Student: What is the starting design, and how does it sit?

Tutor: It is an antibody Fv, and the predictions find no settled placement for it on its target, the antirestriction protein ArdR from Gammaproteobacteria.

Target: MTNLSETLRTTARKWRNANQDHRGGVVLIWQGAVYGWKDSLRDASDESPGVYAVNETDHIFIAEGGDEYNGAKCWVAAVLEN

Starting design: VH: QVQLQQWGAGLLKPSETLSLTCGVYGESLDVYHWSWVRQPPGKRLEWIGEINYLGITNYHPSLKSRVTISLDMSKNQFSLNLTSVTAADTAVYFCARIDAPYEGAFDPWGQGTLVTVSS VL: DIQMTQSPSFVSASVGDRVTITCRASQGIKKHLAWYQQKPGKAPKLVIYAASNLLSGVPSRFSGSGSGTEFTLTISSLQPEDFATYYCQHVKPPSSFGQGTKLEIK

This is the structural model for those sequences.
Amino acid sequence: MTNLSETLRTTARKWRNANQDHRGGVVLIWQGAVYGWKDSLRDASDESPGVYAVNETDHIFIAEGGDEYNGAKCWVAAVLEN
Amino acid sequence: QVQLQQWGAGLLKPSETLSLTCGVYGESLDVYHWSWVRQPPGKRLEWIGEINYLGITNYHPSLKSRVTISLDMSKNQFSLNLTSVTAADTAVYFCARIDAPYEGAFDPWGQGTLVTVSS
Amino acid sequence: DIQMTQSPSFVSASVGDRVTITCRASQGIKKHLAWYQQKPGKAPKLVIYAASNLLSGVPSRFSGSGSGTEFTLTISSLQPEDFATYYCQHVKPPSSFGQGTKLEIK
Repeated sequence: MTNLSETLRTTARKWRNANQDHRGGVVLIWQGAVYGWKDSLRDASDESPGVYAVNETDHIFIAEGGDEYNGAKCWVAAVLEN
Repeated sequence: QVQLQQWGAGLLKPSETLSLTCGVYGESLDVYHWSWVRQPPGKRLEWIGEINYLGITNYHPSLKSRVTISLDMSKNQFSLNLTSVTAADTAVYFCARIDAPYEGAFDPWGQGTLVTVSS
Repeated sequence: DIQMTQSPSFVSASVGDRVTITCRASQGIKKHLAWYQQKPGKAPKLVIYAASNLLSGVPSRFSGSGSGTEFTLTISSLQPEDFATYYCQHVKPPSSFGQGTKLEIK
């Protein structure tokens, strides 16, 4: 059984392998789907709370705080259960 | 460079299954996400659903019980099945690539297939 | 579900005019919005992604702005090839489109 963190990393790795002209930064994942990429972990308020970001070294962040209307307040390291 | 070409039966009777295929040329399926969208005559575009390259699907809630989107990696194709069709399913159906570098926008699109469900 | 509402539904304009089309989301969608141009009998074509980014190859007279719930597409000097129907789209699942704005020659 694959846990959420491994699913997110696998999803991001597949996208990066297919998009090698977009190195570095973070892959943005919402409801299991990659929808974007940013050149750095920035501008949390552009995203809904609960969006995941996965960097080039497989570290996972989550958009935390705020609301759907105002966007998230910050990126924090994701604490994921297996 | 990348082109999407669609095919499938365009005339159906009520209760039949709509089946459309989208062939992808100039790139591999395993690099992108794929969607089906329809446009009833004279009406707005309606998102049907999408499939990501892990095979995870998202469907419009109103169609979820009747729709299946699938990938065929060996043929470089993805498909739409919509069961139990009625006249309300008459529309032009489009396939599209979901381009993550464009932050989830759809580009390119297939040429469109008119599907008519007779009464 | 997030509903997208465009206004106006119809614009009659002349070549050279400045045209602004508005798209409103029923809930905040940040910048997860795309604009498409569609001509009769054709598939839509992407014009703007992430609310404000112009797709490569699209003329610079097109611009997009907005975030949250209010978005605009502007054509600064209308050309004959710009007469079409324009759609906004909330791109995250479940995705949805506005009802369209038909731009016609006056």

Every structure and binding outcome here comes from computation, and none from measurement. Binder residues are marked HC (heavy chain) or LC (light chain), numbered sequentially along each; unmarked residues are the target's. Each round changes the template, the best design so far.

Student: The first change is LC Gly28→Leu, in CDR-L1, with no reliable contacts to go on. Does it enhance affinity?

Tutor: No, predicted affinity is comparable. The placement remains uncertain, and the template stands.

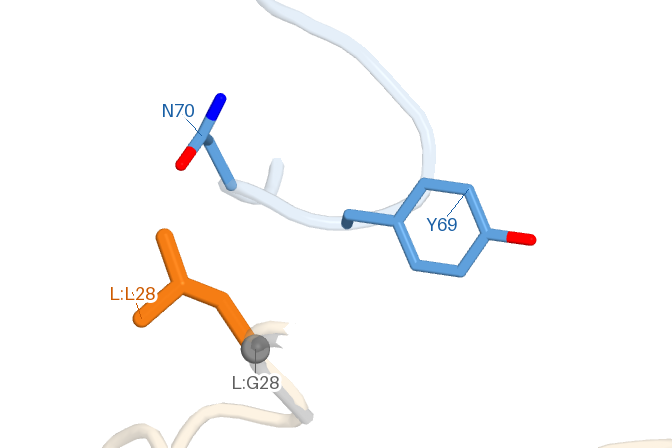
LC Gly28→Leu near Tyr69 and Asn70, with the old binder overlaid on the new pose (old side chain gray, new orange, target blue). Dashes in these pictures mark polar contacts in a single prediction; the text follows the consensus of the predictions, so the two can differ.

Student: Is HC Pro101→Ala, in CDR-H3 of this still unplaced binder, worth it?

Tutor: Probably, yes. A gain is predicted, and this becomes the template. The alanine rests against His22. Removing proline's ring may free the loop to fit the target.

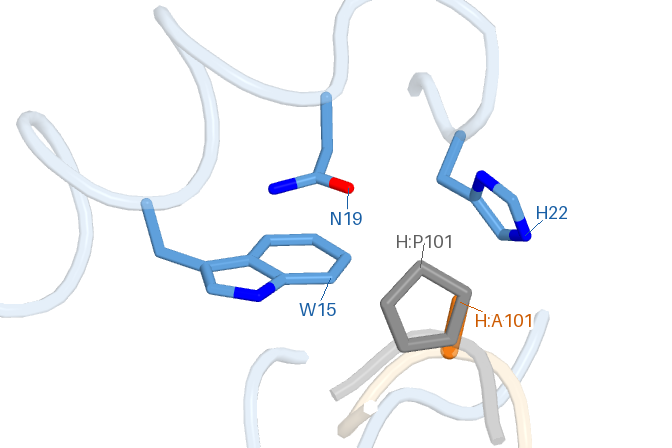
HC Pro101→Ala with Trp15, Asn19 and His22.

Student: HC Asp30, in CDR-H1, lies against Lys14. Does HC Asp30→Glu loosen the hold?

Tutor: No, the modelled hold is about the same, so aspartate stays. Glutamate forms a salt bridge with Lys14, but pairing flexible surface side chains may bring little net benefit.

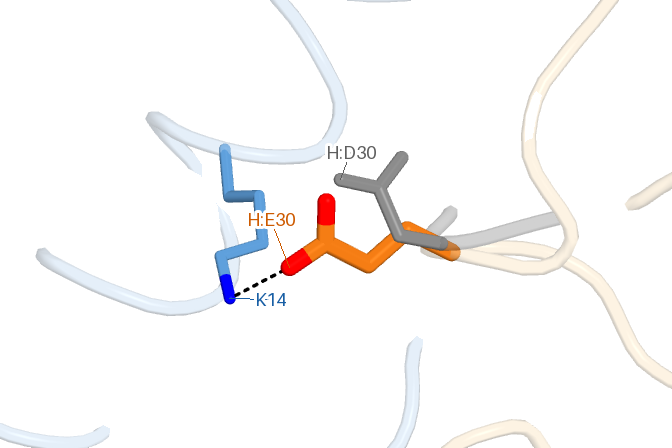
HC Asp30→Glu with Lys14.

Student: Does HC Ile98→Leu + LC Pro93→Arg improve affinity? Neither old residue, in CDR-H3 or CDR-L3, touches the target consistently.

Tutor: Yes, predicted affinity rises, and both are carried forward. The leucine packs against Tyr35, while the arginine finds no lasting partner. HC Val31 gains contact with Thr11 and a backbone hydrogen bond to Val34, and HC Tyr32 meets Trp15. HC His33 loses its bond to Val34, and LC Lys30 leaves Asp46 and Glu47. Leucine's shape may suit the aromatic ring, but neither change can be credited alone.

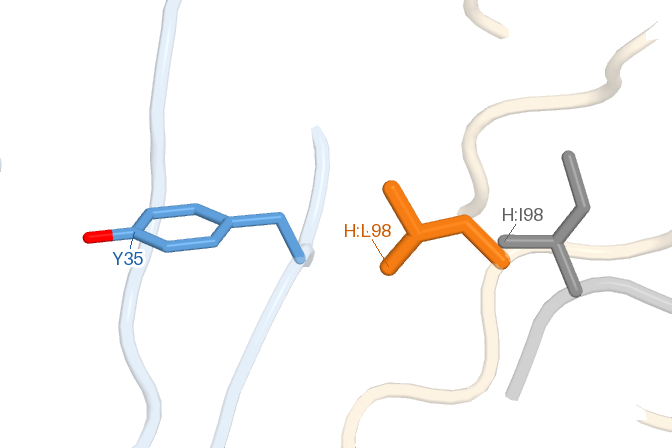
HC Ile98→Leu with Tyr35.

Student: HC Tyr102, in CDR-H3, also lacks a stable contact. Is HC Tyr102→His worthwhile?

Tutor: Very likely. A large gain is predicted, making this the template. Histidine has no regular partner either, so contacts don't explain it; an effect on loop shape is one possibility.

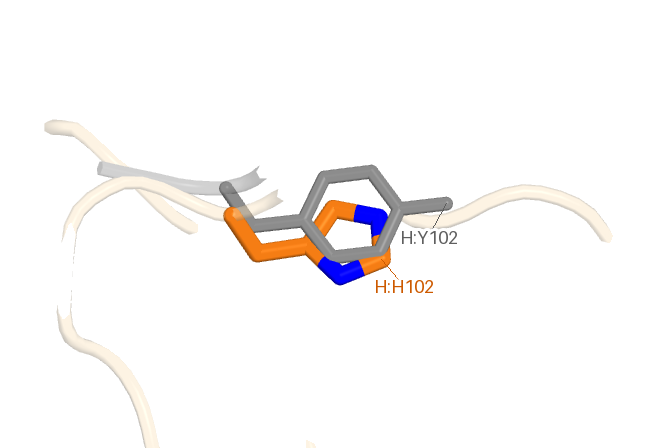
HC Tyr102→His, with no target residue near enough to draw.

Student: HC Val31 nestles against Thr11, Lys14 and Trp15, its backbone bonded to that of Val34. Does HC Val31→Ala weaken the hold?

Tutor: Yes, the predicted hold is much weaker. Alanine only grazes Val34. Hydrogen bonds from HC His33 to Ala33 and HC Tyr53 to Thr11 disappear, and LC Lys30 rearranges its contacts. Valine's branches probably fill space beside the target's helix and steady the neighbouring loops, so valine stays.

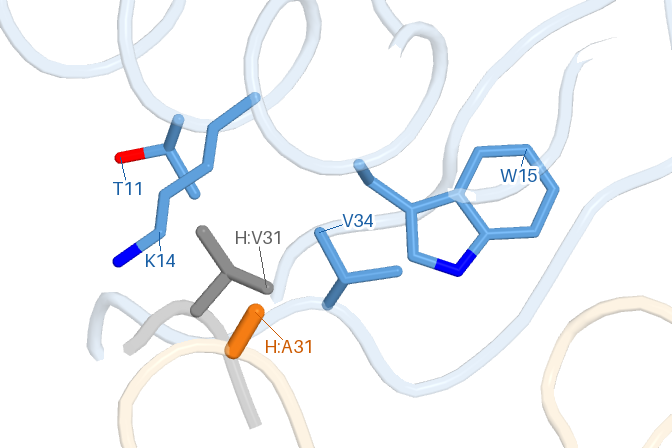
HC Val31→Ala with Thr11, Lys14, Trp15 and Val34.

Student: LC Lys30, in CDR-L1, hydrogen-bonds to the backbone of Ser45 and Asn70. Does LC Lys30→Val raise affinity?

Tutor: No, computed affinity drops sharply, and lysine is retained. Valine merely brushes Ser45, Asp46 and Asn70. Short and nonpolar, it cannot supply those bonds, which likely explains the loss.

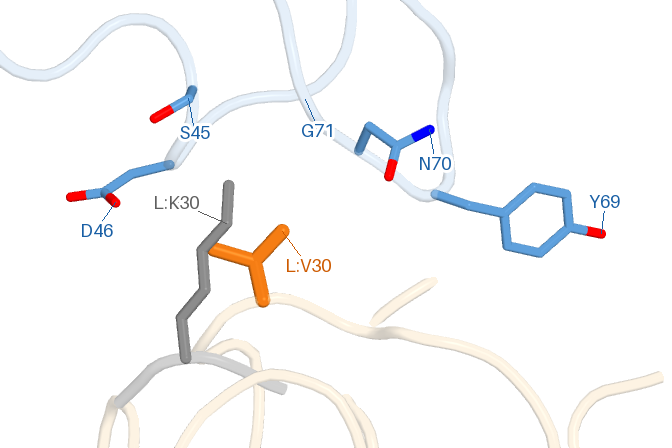
LC Lys30→Val with Ser45, Asp46, Tyr69, Asn70 and Gly71.

Student: HC Asn58, in CDR-H2, hydrogen-bonds to Gln31. Is HC Asn58→Thr worth making?

Tutor: Probably not; binding is predicted to fall, so the template stands. Threonine hardly meets Gln31, presumably because its hydroxyl has less reach than the amide.

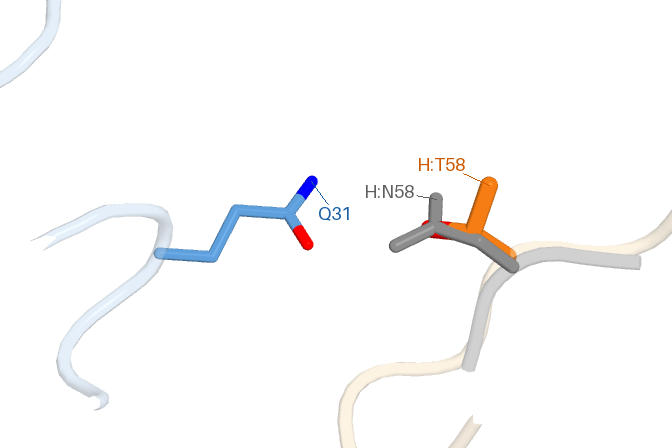
HC Asn58→Thr with Gln31.

Student: HC Tyr53 packs against Thr11 and Ala33 and hydrogen-bonds to Thr11 and the Gly32 backbone. HC Asp99 skims Tyr35. Does HC Tyr53→Leu + HC Asp99→Pro reduce the hold?

Tutor: Yes, greatly, in the prediction, and neither is kept. Leucine retains only the Ala33 contact, while HC Val31 loses Thr11 and HC Leu54 loses Gly32. New bonds, including one from proline's backbone to Trp15 and one from LC Gln27 to Tyr69, don't compensate. Losing tyrosine's ring and hydroxyl is a plausible cause, but proline could also distort CDR-H3.

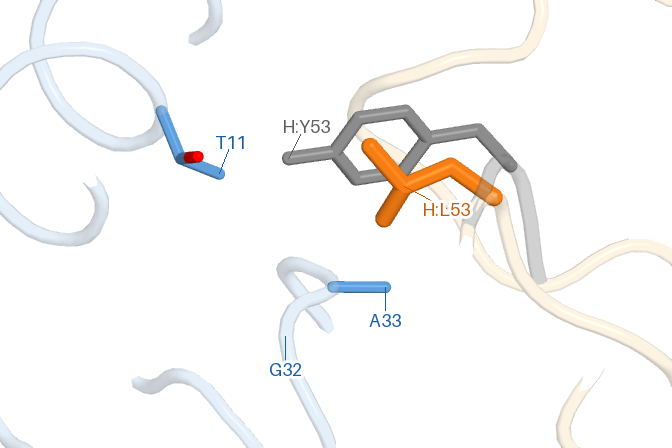
HC Tyr53→Leu with Thr11, Gly32 and Ala33.

Student: In CDR-H1, HC Glu27 just reaches Ala18, while HC Tyr32 lies against Trp15 and hydrogen-bonds to Asn19. Does HC Glu27→Gln + HC Tyr32→Asp enhance affinity?

Tutor: No, predicted affinity is greatly diminished, so both are dropped. Glutamine has no steady partner, aspartate scarcely touches Trp15 and Val34, and HC His33 loses its bond to Ala33. A small charged group seems a poor substitute for a ring beside tryptophan, though the two effects aren't separated.

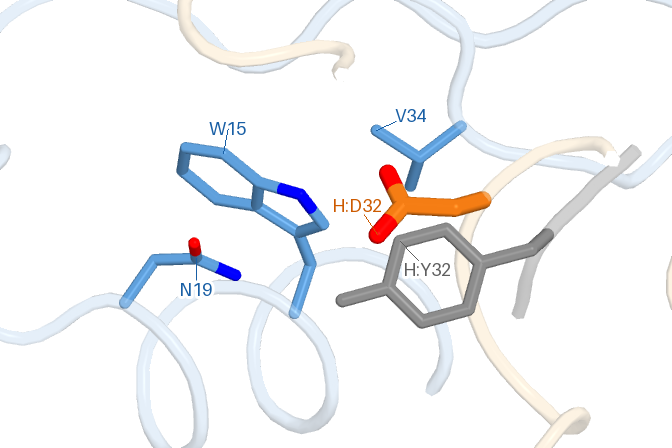
HC Tyr32→Asp with Trp15, Asn19 and Val34.

Student: HC Asn52, in CDR-H2, bonds to the Gln31 backbone and sits against Ala33. Is HC Asn52→His worth it?

Tutor: Probably not; a steep fall is predicted, and asparagine stays. Histidine keeps both contacts, but HC His33 shifts its hydrogen bond from the backbone of Ala33 to that of Val34. The larger ring may nudge its neighbour, although the contacts hardly explain so large a loss.

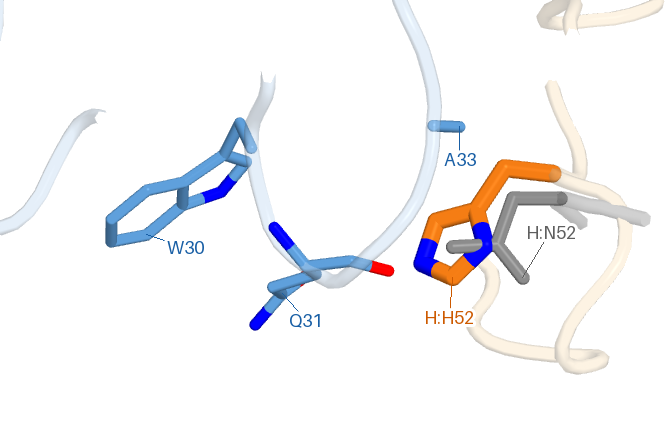
HC Asn52→His with Trp30, Gln31 and Ala33.

Student: LC Lys92, in CDR-L3, hydrogen-bonds to the Asp46 backbone. Does LC Lys92→Asn loosen the hold?

Tutor: Yes, the modelled hold is reduced, and the template stands. Asparagine makes no lasting contact, probably lacking the length and charge for this acidic patch.

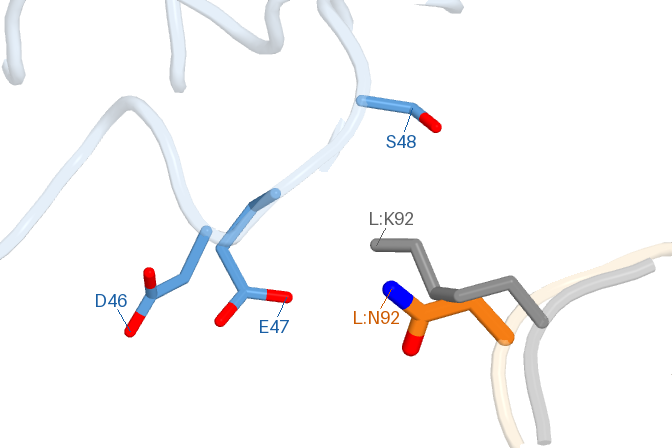
LC Lys92→Asn with Asp46, Glu47 and Ser48.

Student: And does LC Lys92→Arg, replacing that same partner of Asp46, increase affinity?

Tutor: Yes, predicted affinity is enhanced, and this becomes the template. Arginine forms a salt bridge with Glu47, suggesting that a long, positive side chain suits the spot. LC Lys30 also packs against Ser45, and HC Ala101 trades packing on His22 for a hydrogen bond from its own backbone.

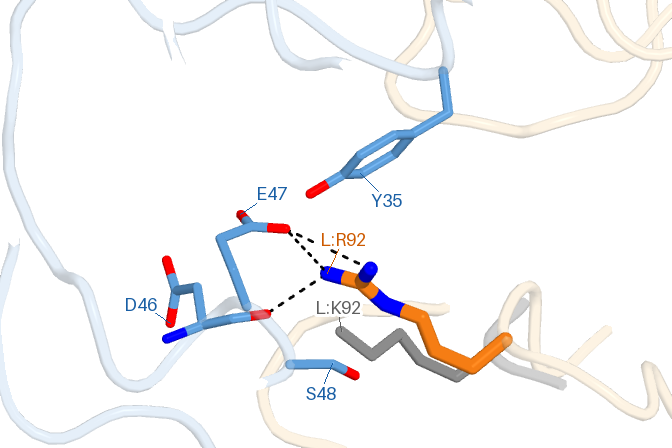
LC Lys92→Arg with Tyr35, Asp46, Glu47 and Ser48.

Student: LC Lys30 now lies against Ser45 and Asp46, still bonded to the Ser45 and Asn70 backbones. Is LC Lys30→Arg worthwhile?

Tutor: Probably not; binding is predicted to fall a long way, so lysine remains. Arginine keeps Ser45 but bonds to the backbone of Tyr69 instead of Asn70, and stops packing against Asp46, which pairs with LC Lys31. Charge alone seems insufficient: lysine's compact tip may fit where both valine and arginine do poorly.

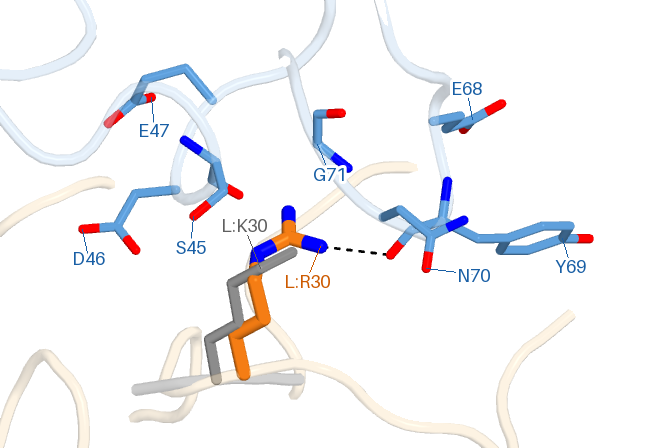
LC Lys30→Arg with Ser45, Asp46, Glu47, Glu68, Tyr69, Asn70 and Gly71.

Student: HC His33, in CDR-H1, bonds to the Trp30 and Ala33 backbones and packs against both residues and Tyr35. Does HC His33→Tyr weaken the hold?

Tutor: No, the predicted hold is essentially unaffected, and histidine stays. Tyrosine keeps the Trp30 bond and the packing on Ala33 and Tyr35. A new bond to Gln31 may offset the contacts it gives up.

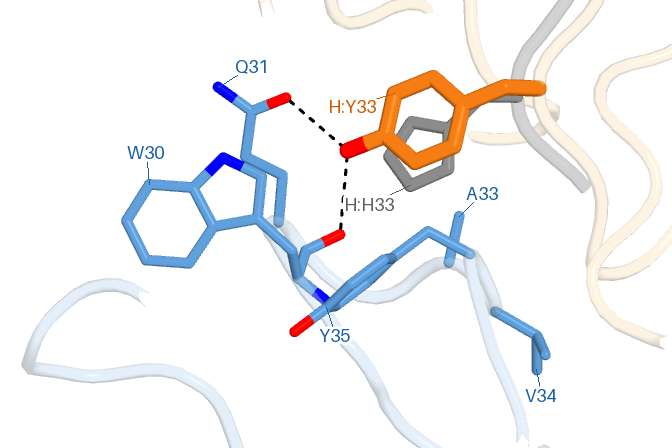
HC His33→Tyr with Trp30, Gln31, Ala33, Val34 and Tyr35.

Student: HC Asn52 and HC Tyr53 together hydrogen-bond to Gln31, Gly32 and Thr11, and flank Ala33. Does HC Asn52→Tyr + HC Tyr53→Phe improve affinity?

Tutor: No, computed affinity is far lower, and neither is kept. The new tyrosine packs against Trp30, Gln31 and Ala33, phenylalanine makes only glancing contact, and all those hydrogen bonds vanish. HC His33 also loses Trp30, and HC Val31 loses Thr11. Crowding, the missing hydroxyl, or both could be responsible.

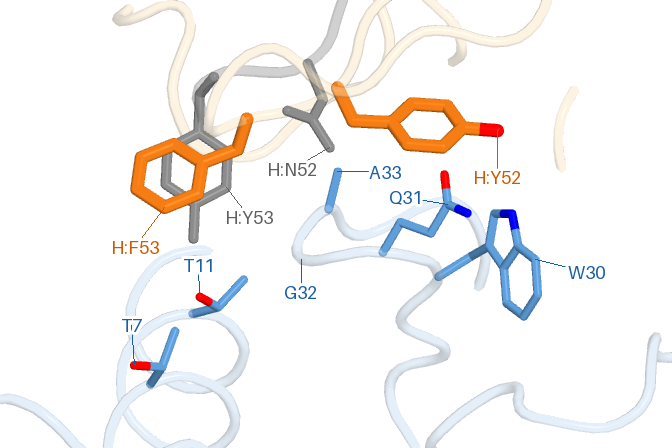
HC Asn52→Tyr + HC Tyr53→Phe with Thr7, Thr11, Trp30, Gln31, Gly32 and Ala33.

Student: HC Ala101 bonds to His22 through its own backbone. Is HC Ala101→Ser worth it?

Tutor: Not for binding; no real change is expected, so alanine stays. Serine keeps the bond and adds packing against His22. Either small residue can presumably present the same backbone.

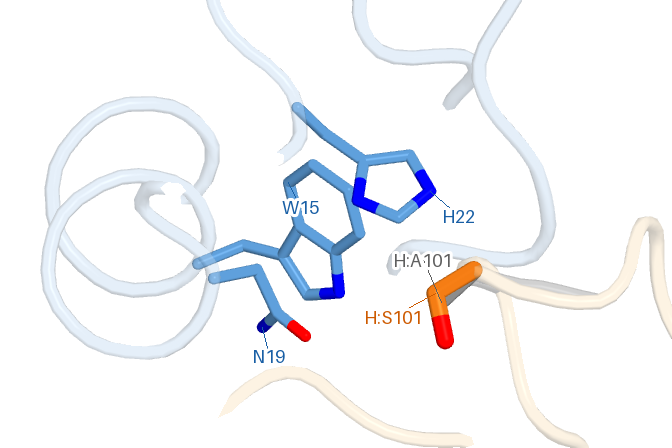
HC Ala101→Ser with Trp15, Asn19 and His22.

Student: Which design is best overall?

Tutor: The one carrying HC Ile98→Leu + HC Pro101→Ala + HC Tyr102→His + LC Lys92→Arg + LC Pro93→Arg. It has a confidently modelled interface and is predicted to bind far better than the start.

Final design: VH: QVQLQQWGAGLLKPSETLSLTCGVYGESLDVYHWSWVRQPPGKRLEWIGEINYLGITNYHPSLKSRVTISLDMSKNQFSLNLTSVTAADTAVYFCARLDAAHEGAFDPWGQGTLVTVSS VL: DIQMTQSPSFVSASVGDRVTITCRASQGIKKHLAWYQQKPGKAPKLVIYAASNLLSGVPSRFSGSGSGTEFTLTISSLQPEDFATYYCQHVRRPSSFGQGTKLEIK

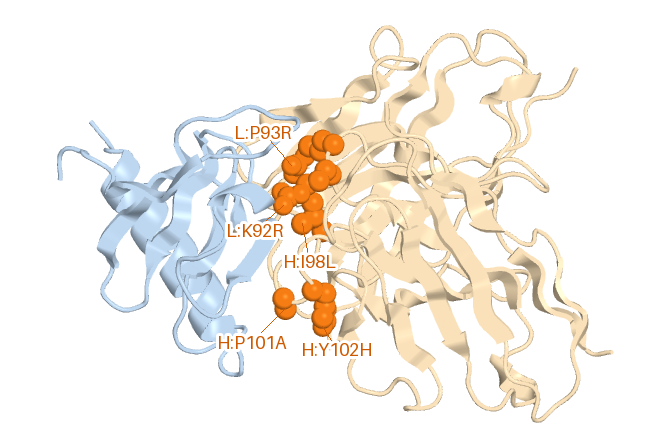
The whole final complex, target pale blue and binder pale orange, with side chains that differ from the start as orange spheres.

Student: So what does this target want from a binder?

Tutor: Against Thr11, Lys14 and Trp15, the predictions favor branched, nonpolar HC Val31, with aromatic HC Tyr32 beside it and either acid at HC 30. Along Trp30 to Tyr35, they favor hydrogen bonders of fitting size: histidine or tyrosine at HC 33, asparagine at HC 52 and 58, and tyrosine at HC 53. The support for HC Tyr32 and HC Tyr53 comes from paired changes.

In CDR-H3, they favor a small residue at HC 101, histidine at HC 102 despite its lack of contact, and, less certainly, leucine at HC 98 against Tyr35. Around Ser45 to Glu47, they favor positive side chains of particular shapes: lysine at LC 30 and arginine at LC 92.

They disfavor proline at HC 101, rings at HC 52, shrinking HC Val31, shortening either positive side chain, and assuming that lysine and arginine are interchangeable.